Engineer: The target is the DUF2787 domain-containing protein from Aeromonas.

Target sequence: MTPSKPLQALFTKIIGSYPDATALTLNFRSPDYSADTGGYRPVEIRLEKRAGSWGMAYVTEFTYLGGELVKDLDFDFNAGLASQLWCGERPLATTMDLYRLWERNFLDYHRMEVYRLKITPE

Starting minibinder: DREFRRRMRDLLALLAYVIAELIAAIEAFAASRGASGRRRREILEEIYFLLYLIEQILRSIAAAIHRYRRRQRRRRQ

Computed backbone of the complex, before any changes:
């Protein structure tokens, strides 16, 4: 799975700020997102360095279920699986249209500055 | 403006297509009263997937409108 050019650019900039890291967990959160009002759902992206090369391990979008924050949409690039809360797991290859639509929206939200980004290096 | 109109046309066409798929899936579920539980569950999962897809398309439309309005404000300044 290859991220779009704009997403690659975002990752490159972030990776450049952490020269000693071998993994980065990126948490994108809107301060206004709540169980009561909804809003822009939290997103977690994990990047991992393997054999000197950085790649995406997973992309997860969360939602509230009964007041608890749970995983909803999950693209697991290491396992080759995608899943959603109300659906079972599917081969990642069958979900490329959904991923691209999601990615486009995510990047639009990032450009709109709806997120605060927390980076956890490892 | 041409880019915005093309993007909007593409999104609305995709939305119409996915809504038609959703309607067909709902009709298939209604027609499946005698089918296996596995078959009925598969149709329900398709319906949930199509609903999520519709939500994402609607969010894309909203974002496109927001970007267009922001560009119009910058042109006037």
């Amino acid at each position: 799975m290859t991220p779009s050019k704009p997403l690659q650019a975002l990752f490159t900039k972030i990776i450049g700020s952490y020269p000693d890291a071998t993994a980065l967990t990126l948490n994108f959160r809107s301060p206004d997102y709540s169980a009561d009002t909804g809003g822009y759902r939290p997103v977690e992206i994990r990047l991992e360095k393997r054999a000197g090369s950085w790649g995406m391990a997973y992309v997860t979008e969360f939602t509230y279920l009964g007041g608890e924050l749970v995983k909803d949409l999950d693209f697991d690039f290491n396992a080759g699986l995608a899943s959603q809360l109300w659906c079972g797991e599917r081969p990642l290859a069958t979900t490329m249209d959904l991923y691209r639509l999601w990615e486009r929206n995510f990047l639009d939200y990032h450009r709109m500055e709806v997120y605060r980004l927390k980076i956890t290096p490892e | 403006d041409r880019e915005f109109r093309r993007r909007m046309r593409d999104l609305l066409a995709l939305l119409a297509y996915v809504i038609a798929e959703l309607i067909a899936a709902i009709e298939a579920f209604a027609a499946s009263r005698g089918a296996s539980g596995r078959r009925r569950r598969e149709i329900l999962e398709e319906i949930y997937f199509l609903l999520y897809l519709i939500e994402q398309i609607l969010r894309s439309i909203a974002a496109a409108i927001h970007r267009y309005r922001r560009r119009q404000r910058r042109r006037r300044q």

Analyst: Every structure and binding outcome here comes from computation rather than experiment.

Engineer: Rank the binder replacement E45L against the starting design: which binds more strongly?

Analyst: The starting design is predicted to, so it remains the parent, the best design so far. In the binder's second helix, E45 only grazes target W86 and C87. With leucine there, no reliable bound arrangement emerges. Such faint contacts don't explain the loss.

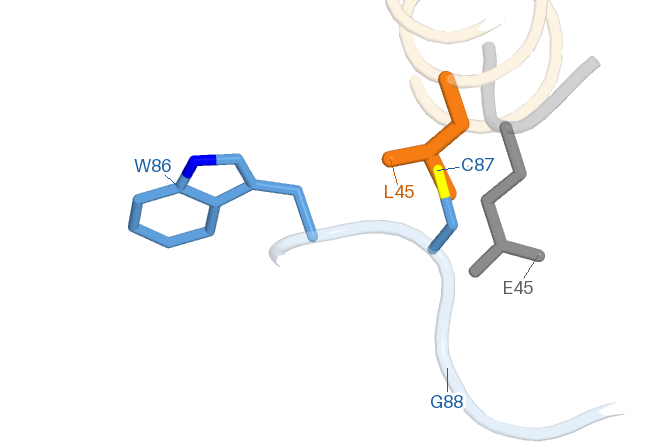
E45L is shown with the old side chain in gray, the new one in orange, and target W86, C87 and G88 in blue. Throughout, dashed lines are the polar contacts of just the one model drawn; the text counts only contacts that most of the models share.

Engineer: Briefly, what does F49V do to binding?

Analyst: It has no clear predicted effect, and the parent stays. Binder F49, in helix 2, rests against target R90, while the smaller valine just brushes Q84, C87 and R90. Binder Y48 and L53 gain packing on target Q84 and L98 respectively, which may offset the missing ring.

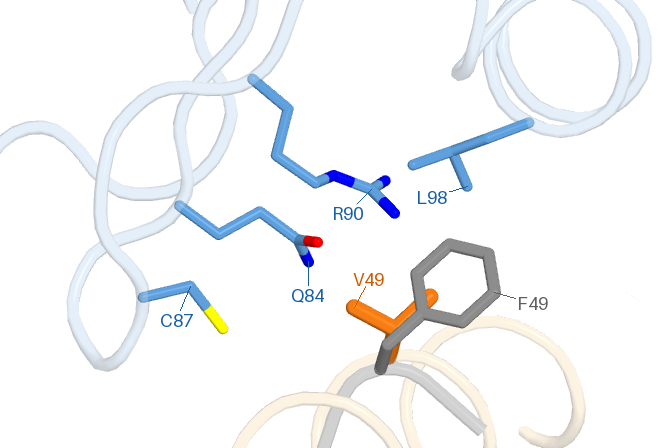
F49V is shown with target Q84, C87, R90 and L98.

Engineer: Does R59L leave binding better or worse than the parent's?

Analyst: Worse, by prediction, so it is dropped. Binder R59, further along helix 2, lies against target Y109, and the leucine variant cannot be placed with confidence. Arginine's reach or charge may matter here.

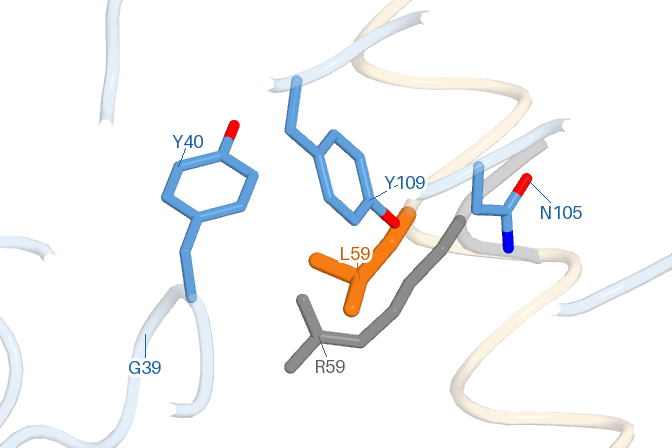
R59L is shown with target G39, Y40, N105 and Y109.

Engineer: How does Q56S rank against the parent?

Analyst: They look equivalent in the predictions, and the parent stays. In the middle of helix 2, both glutamine and serine touch target L101 and hydrogen-bond to N105. A short polar side chain seems able to do the same job.

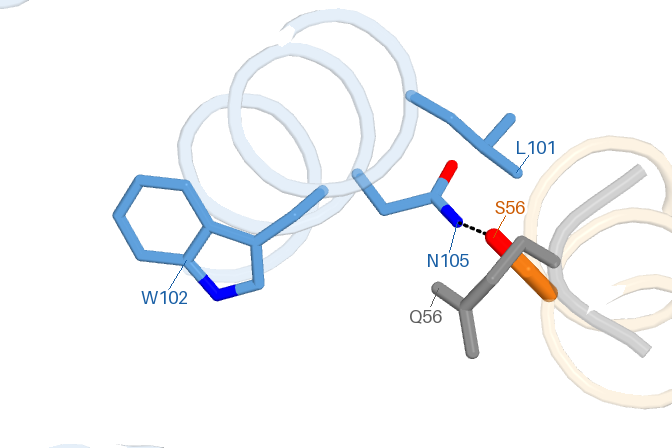
Q56S is shown with target L101, W102 and N105.

Engineer: What do R7Y and Y52E together do to binding?

Analyst: They are predicted to impair it, and neither is kept. Binder R7, in helix 1, touches target R104 despite their like charges. Binder Y52, in helix 2, hydrogen-bonds to target E61 and packs against L73 and L98. The variant has no dependable pose. Trading a ring for a negative charge near E61 is a plausible cause, but this round doesn't separate the replacements.

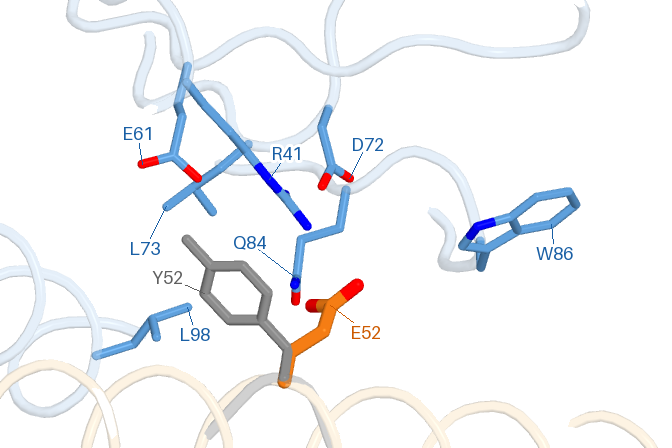
Y52E is laid onto the parent's pose, with target residues including E61, L73 and L98.

Engineer: Is binding better or worse with E45D and R67H?

Analyst: Neither; modelled binding is about equal, so the parent stands. Binder D45 packs against target C87, which glutamate hardly reaches. Late in helix 2, binder R67 forms a salt bridge with target D108 but sits near the positive R111. Histidine gives up that bridge, hydrogen-bonds to R111, and lies against R111 and M112. The gains and losses may cancel.

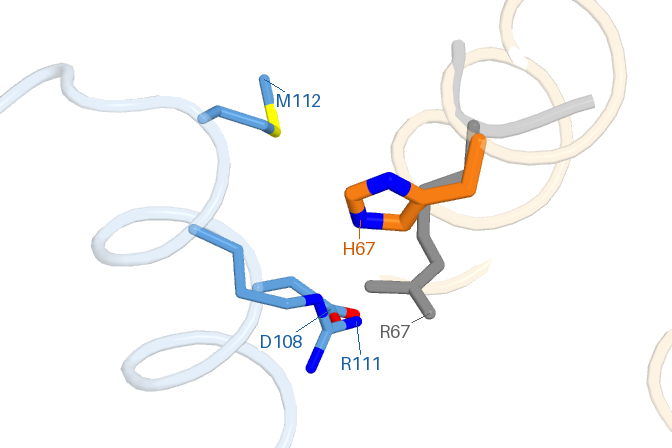
R67H is shown with target D108, R111 and M112.

Engineer: Which binds more strongly, the parent or a variant with Y52W and R59L?

Analyst: The parent, as modelled, and it stays. The variant finds no convincing placement, so the fate of the contacts with target E61, L73, L98 and Y109 is unclear. R59L already does worse alone, so this says little about tryptophan.

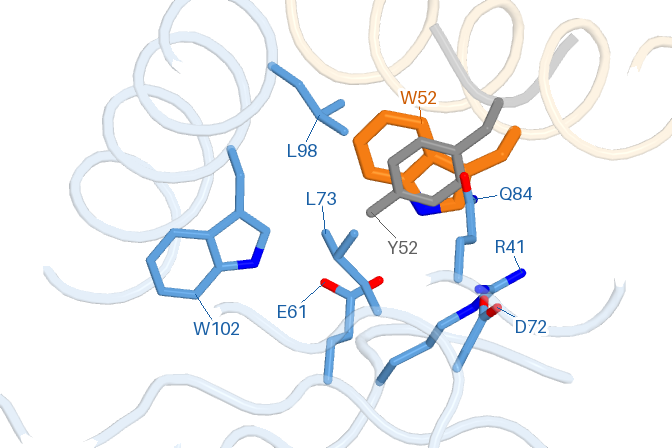
Y52W is shown with target residues including E61, L73, L98 and W102.

Engineer: F49D and binding?

Analyst: Predicted binding falls, and the replacement is dropped. The binder's ring rests on target R90, and although aspartate could in principle pair with arginine, no trustworthy pose results. Since valine is tolerated, the position probably needs some nonpolar surface.

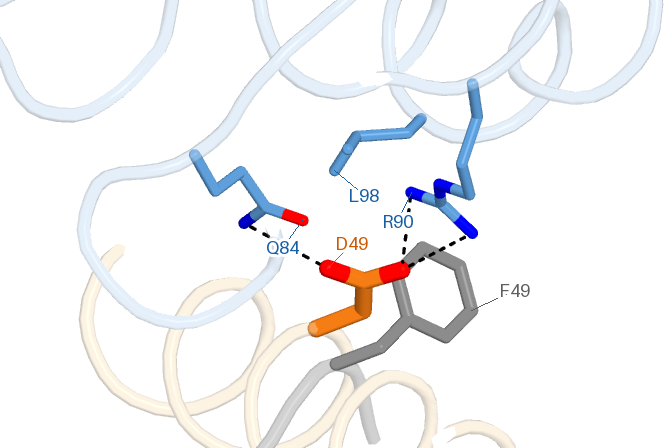
F49D is shown with target Q84, R90 and L98.

Engineer: Tell me whether H66Y leaves binding better or worse.

Analyst: Better, in the predictions, and this becomes the parent. Late in helix 2, both rings lie against target M112, and binder Y48 gains packing on target Q84. Tyrosine's larger ring may cover the nonpolar methionine more fully.

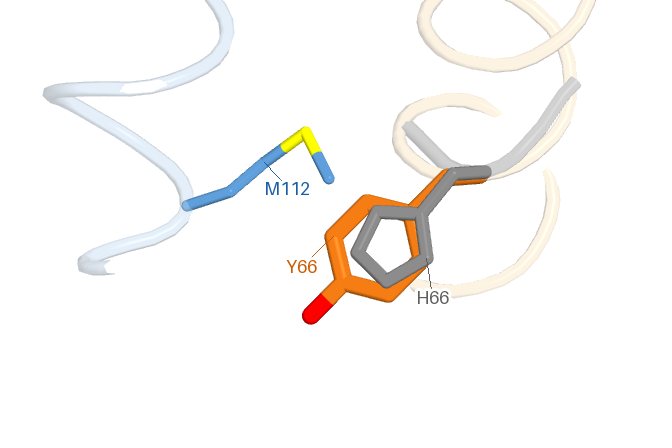
H66Y is shown with target M112.

Engineer: Rank Y48S against this new parent.

Analyst: The parent is predicted to bind far more strongly, and it stays. Binder Y48, in helix 2, hydrogen-bonds to target D72 and packs against Q84, W86 and C87. The serine variant has no reliable pose, perhaps because so small and polar a side chain cannot cover that patch.

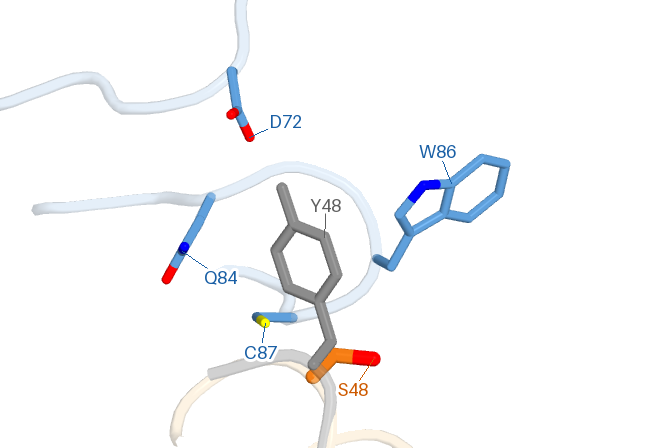
Y48S is shown with target D72, Q84, W86 and C87.

Engineer: What does Y52F do to binding?

Analyst: It improves predicted binding and is carried forward. Removing the hydroxyl ends the hydrogen bond to target E61, while the ring stays against L73 and L98. Binder R59 now forms a salt bridge with E61, which may be the better partnership. The gain comes despite apparent costs: binder E55 and R59 approach like charges on target E61 and R41, binder R7 leaves target R104, and binder Y48 loses target D72 and Q84.

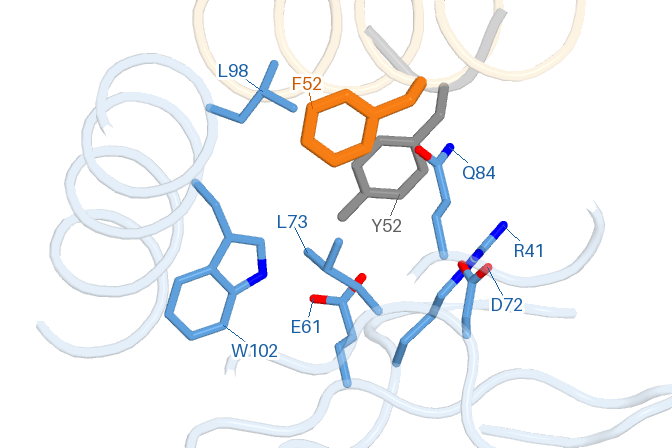
Y52F is shown with target residues including R41, E61, L73 and L98.

Engineer: Better or worse with Y48M and R59V together?

Analyst: Far worse, as computed, so both are dropped. In the parent, binder Y48 rests on target W86 and C87, while binder R59 pairs with target E61 and lies along N105 and Y109. The variant cannot be placed reliably. Valine can't make that salt bridge, but either replacement could contribute.

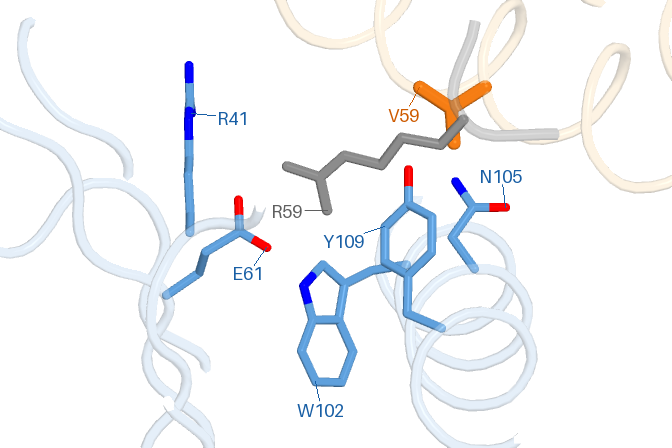
R59V is shown with target R41, E61, W102, N105 and Y109.

Engineer: F49Y or the parent: which binds more strongly?

Analyst: The variant is predicted to be far stronger and becomes the parent. By now binder F49 packs against target L98. Tyrosine keeps that contact, adds Q84, R90 and T95, and hydrogen-bonds to D97. Binder F52 also gains target D72 and L85, and binder R7 returns to target R104, though binder Y48 loses target C87. The hydroxyl probably anchors the ring where it packs well.

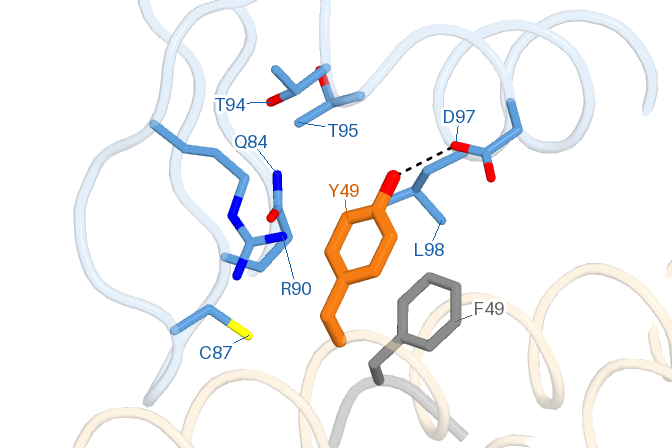
F49Y is shown with target residues including Q84, R90, T95, D97 and L98.

Engineer: Briefly, Y48R and binding?

Analyst: A large predicted loss, so the parent stays. Binder Y48 rests on target W86. Arginine instead forms a salt bridge with target D72, hydrogen-bonds to the L85 backbone and touches C87, which binder F52 loses. These contacts don't readily explain the drop, though taking a charged group out of water may cost more than the new bonds repay.

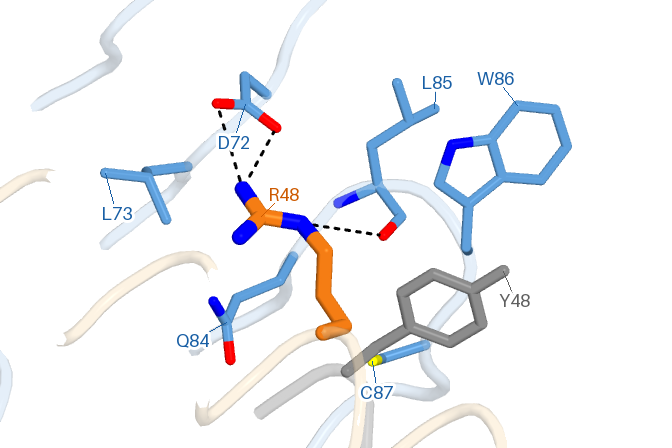
Y48R is shown with target residues including D72, L85, W86 and C87.

Engineer: Do R7Y and Y49D leave binding better or worse?

Analyst: Far worse, by prediction, and neither is kept. Binder Y7 loses arginine's contact with target R104 and finds no stable substitute. Binder D49 forms a salt bridge with target R90 but gives up tyrosine's broad packing and its bond to D97. Binder F52 also loses target D72 and Q84. The earlier F49D round points toward position 49, although R7Y may share the blame.

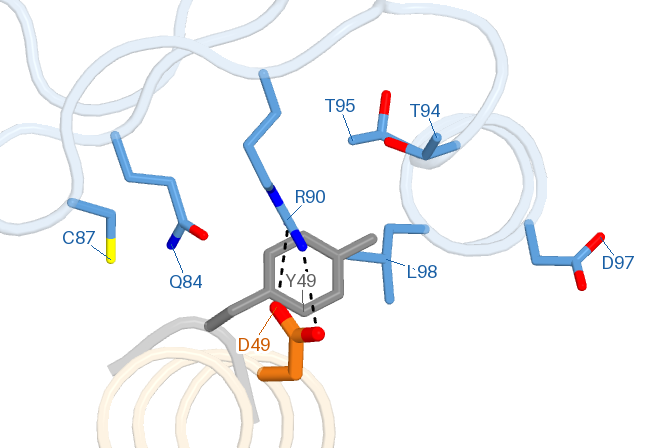
Y49D is shown with target residues including R90, T95, D97 and L98.

Engineer: Rank E46M with F52Y against the parent.

Analyst: The parent is expected to bind far more strongly, and it stays. In helix 2, binder E46 skims target R90, and methionine makes no lasting contact. Binder Y52 regains its hydrogen bond to target E61, but its packing shrinks to L73 and L98. Binder Y49 also loses target Q84, T95 and the bond to D97. The restored hydroxyl may unsettle both rings, though its effect isn't isolated from E46M.

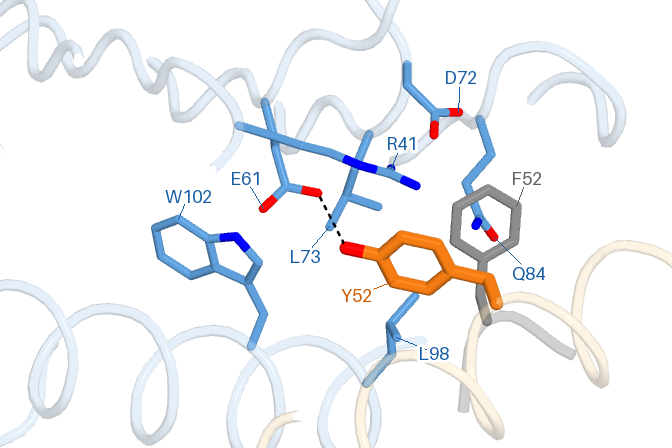
F52Y is shown with target residues including E61, D72, L73, Q84 and L98.

Engineer: How does I57M affect binding?

Analyst: It sharply impairs modelled binding and is dropped. Binder I57, in helix 2, only brushes target L101, and methionine holds no steady contact. Elsewhere, binder Y49 loses target Q84 and R90, and binder R7 loses target R104. The effect may be indirect, with isoleucine supporting the binder's own helix packing.

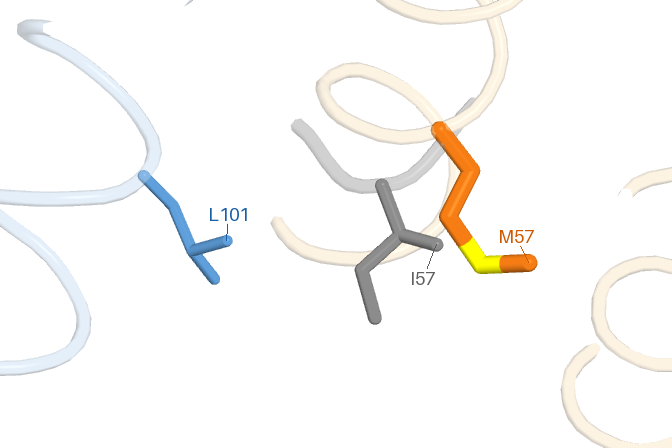
I57M is shown with target L101.

Engineer: Is binding better or worse with Y48I and R67F?

Analyst: Better, as predicted, and both are carried forward. Binder I48 sits against target C87, whereas tyrosine rests on W86. Binder F67 gives up arginine's salt bridge with target D108, removes a like charge near R104, and packs across D108, R111 and M112. Binder E45 gains a hydrogen bond to the target's G88 backbone, while binder F52 loses target L85 and C87. Nonpolar packing may suit both sites, but neither replacement can take the credit alone.

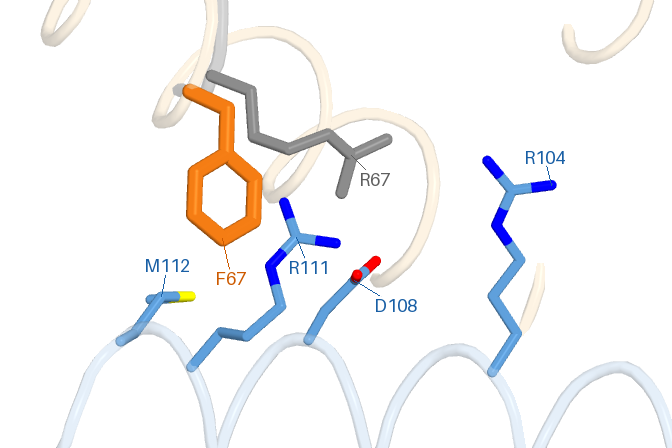
R67F is shown with target R104, D108, R111 and M112.

Engineer: Which design is best overall?

Analyst: The one carrying Y48I, F49Y, Y52F, H66Y and R67F. It is predicted to bind far better than the start, and its interface is modelled with confidence.

Final sequence: DREFRRRMRDLLALLAYVIAELIAAIEAFAASRGASGRRRREILEEIIYLLFLIEQILRSIAAAIYFYRRRQRRRRQ

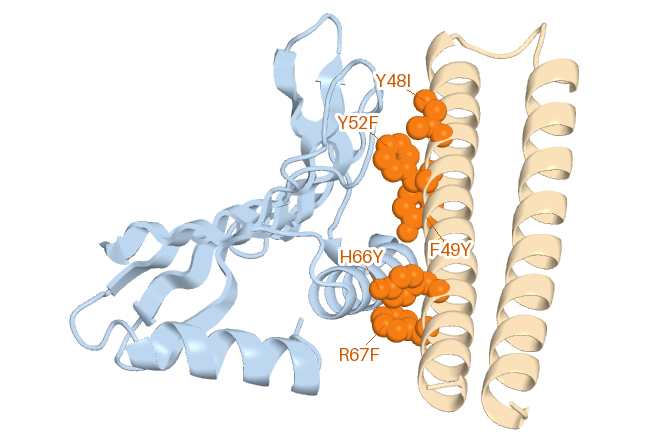
The whole final complex is shown with the target in pale blue, the binder in pale orange, and the side chains that differ from the start as orange spheres.

Engineer: What does this target want from a binder?

Analyst: The predictions favor an interface carried by helix 2, with distinct rings at binder positions 49 and 52. Tyrosine at 49 bonds to target D97 and packs broadly. Phenylalanine at 52 covers target L73 and L98 and leaves E61 to pair with binder R59.

In the middle, the favored design is polar: binder E55 pairs with target R41, and binder Q56 and S60 hydrogen-bond to target N105, with serine also tolerated at 56. Further along, binder Y66 and F67 cover target M112. Position 48 seems to need a sizeable uncharged side chain, tyrosine or isoleucine, though I48 and F67 are supported only as a pair.

The predictions argue against serine or arginine at 48, aspartate at 49, leucine at 45 or 59, and methionine at 57. They also caution against trading packing for a salt bridge at 48 or 49, or assuming that a residue with little target contact is free to change.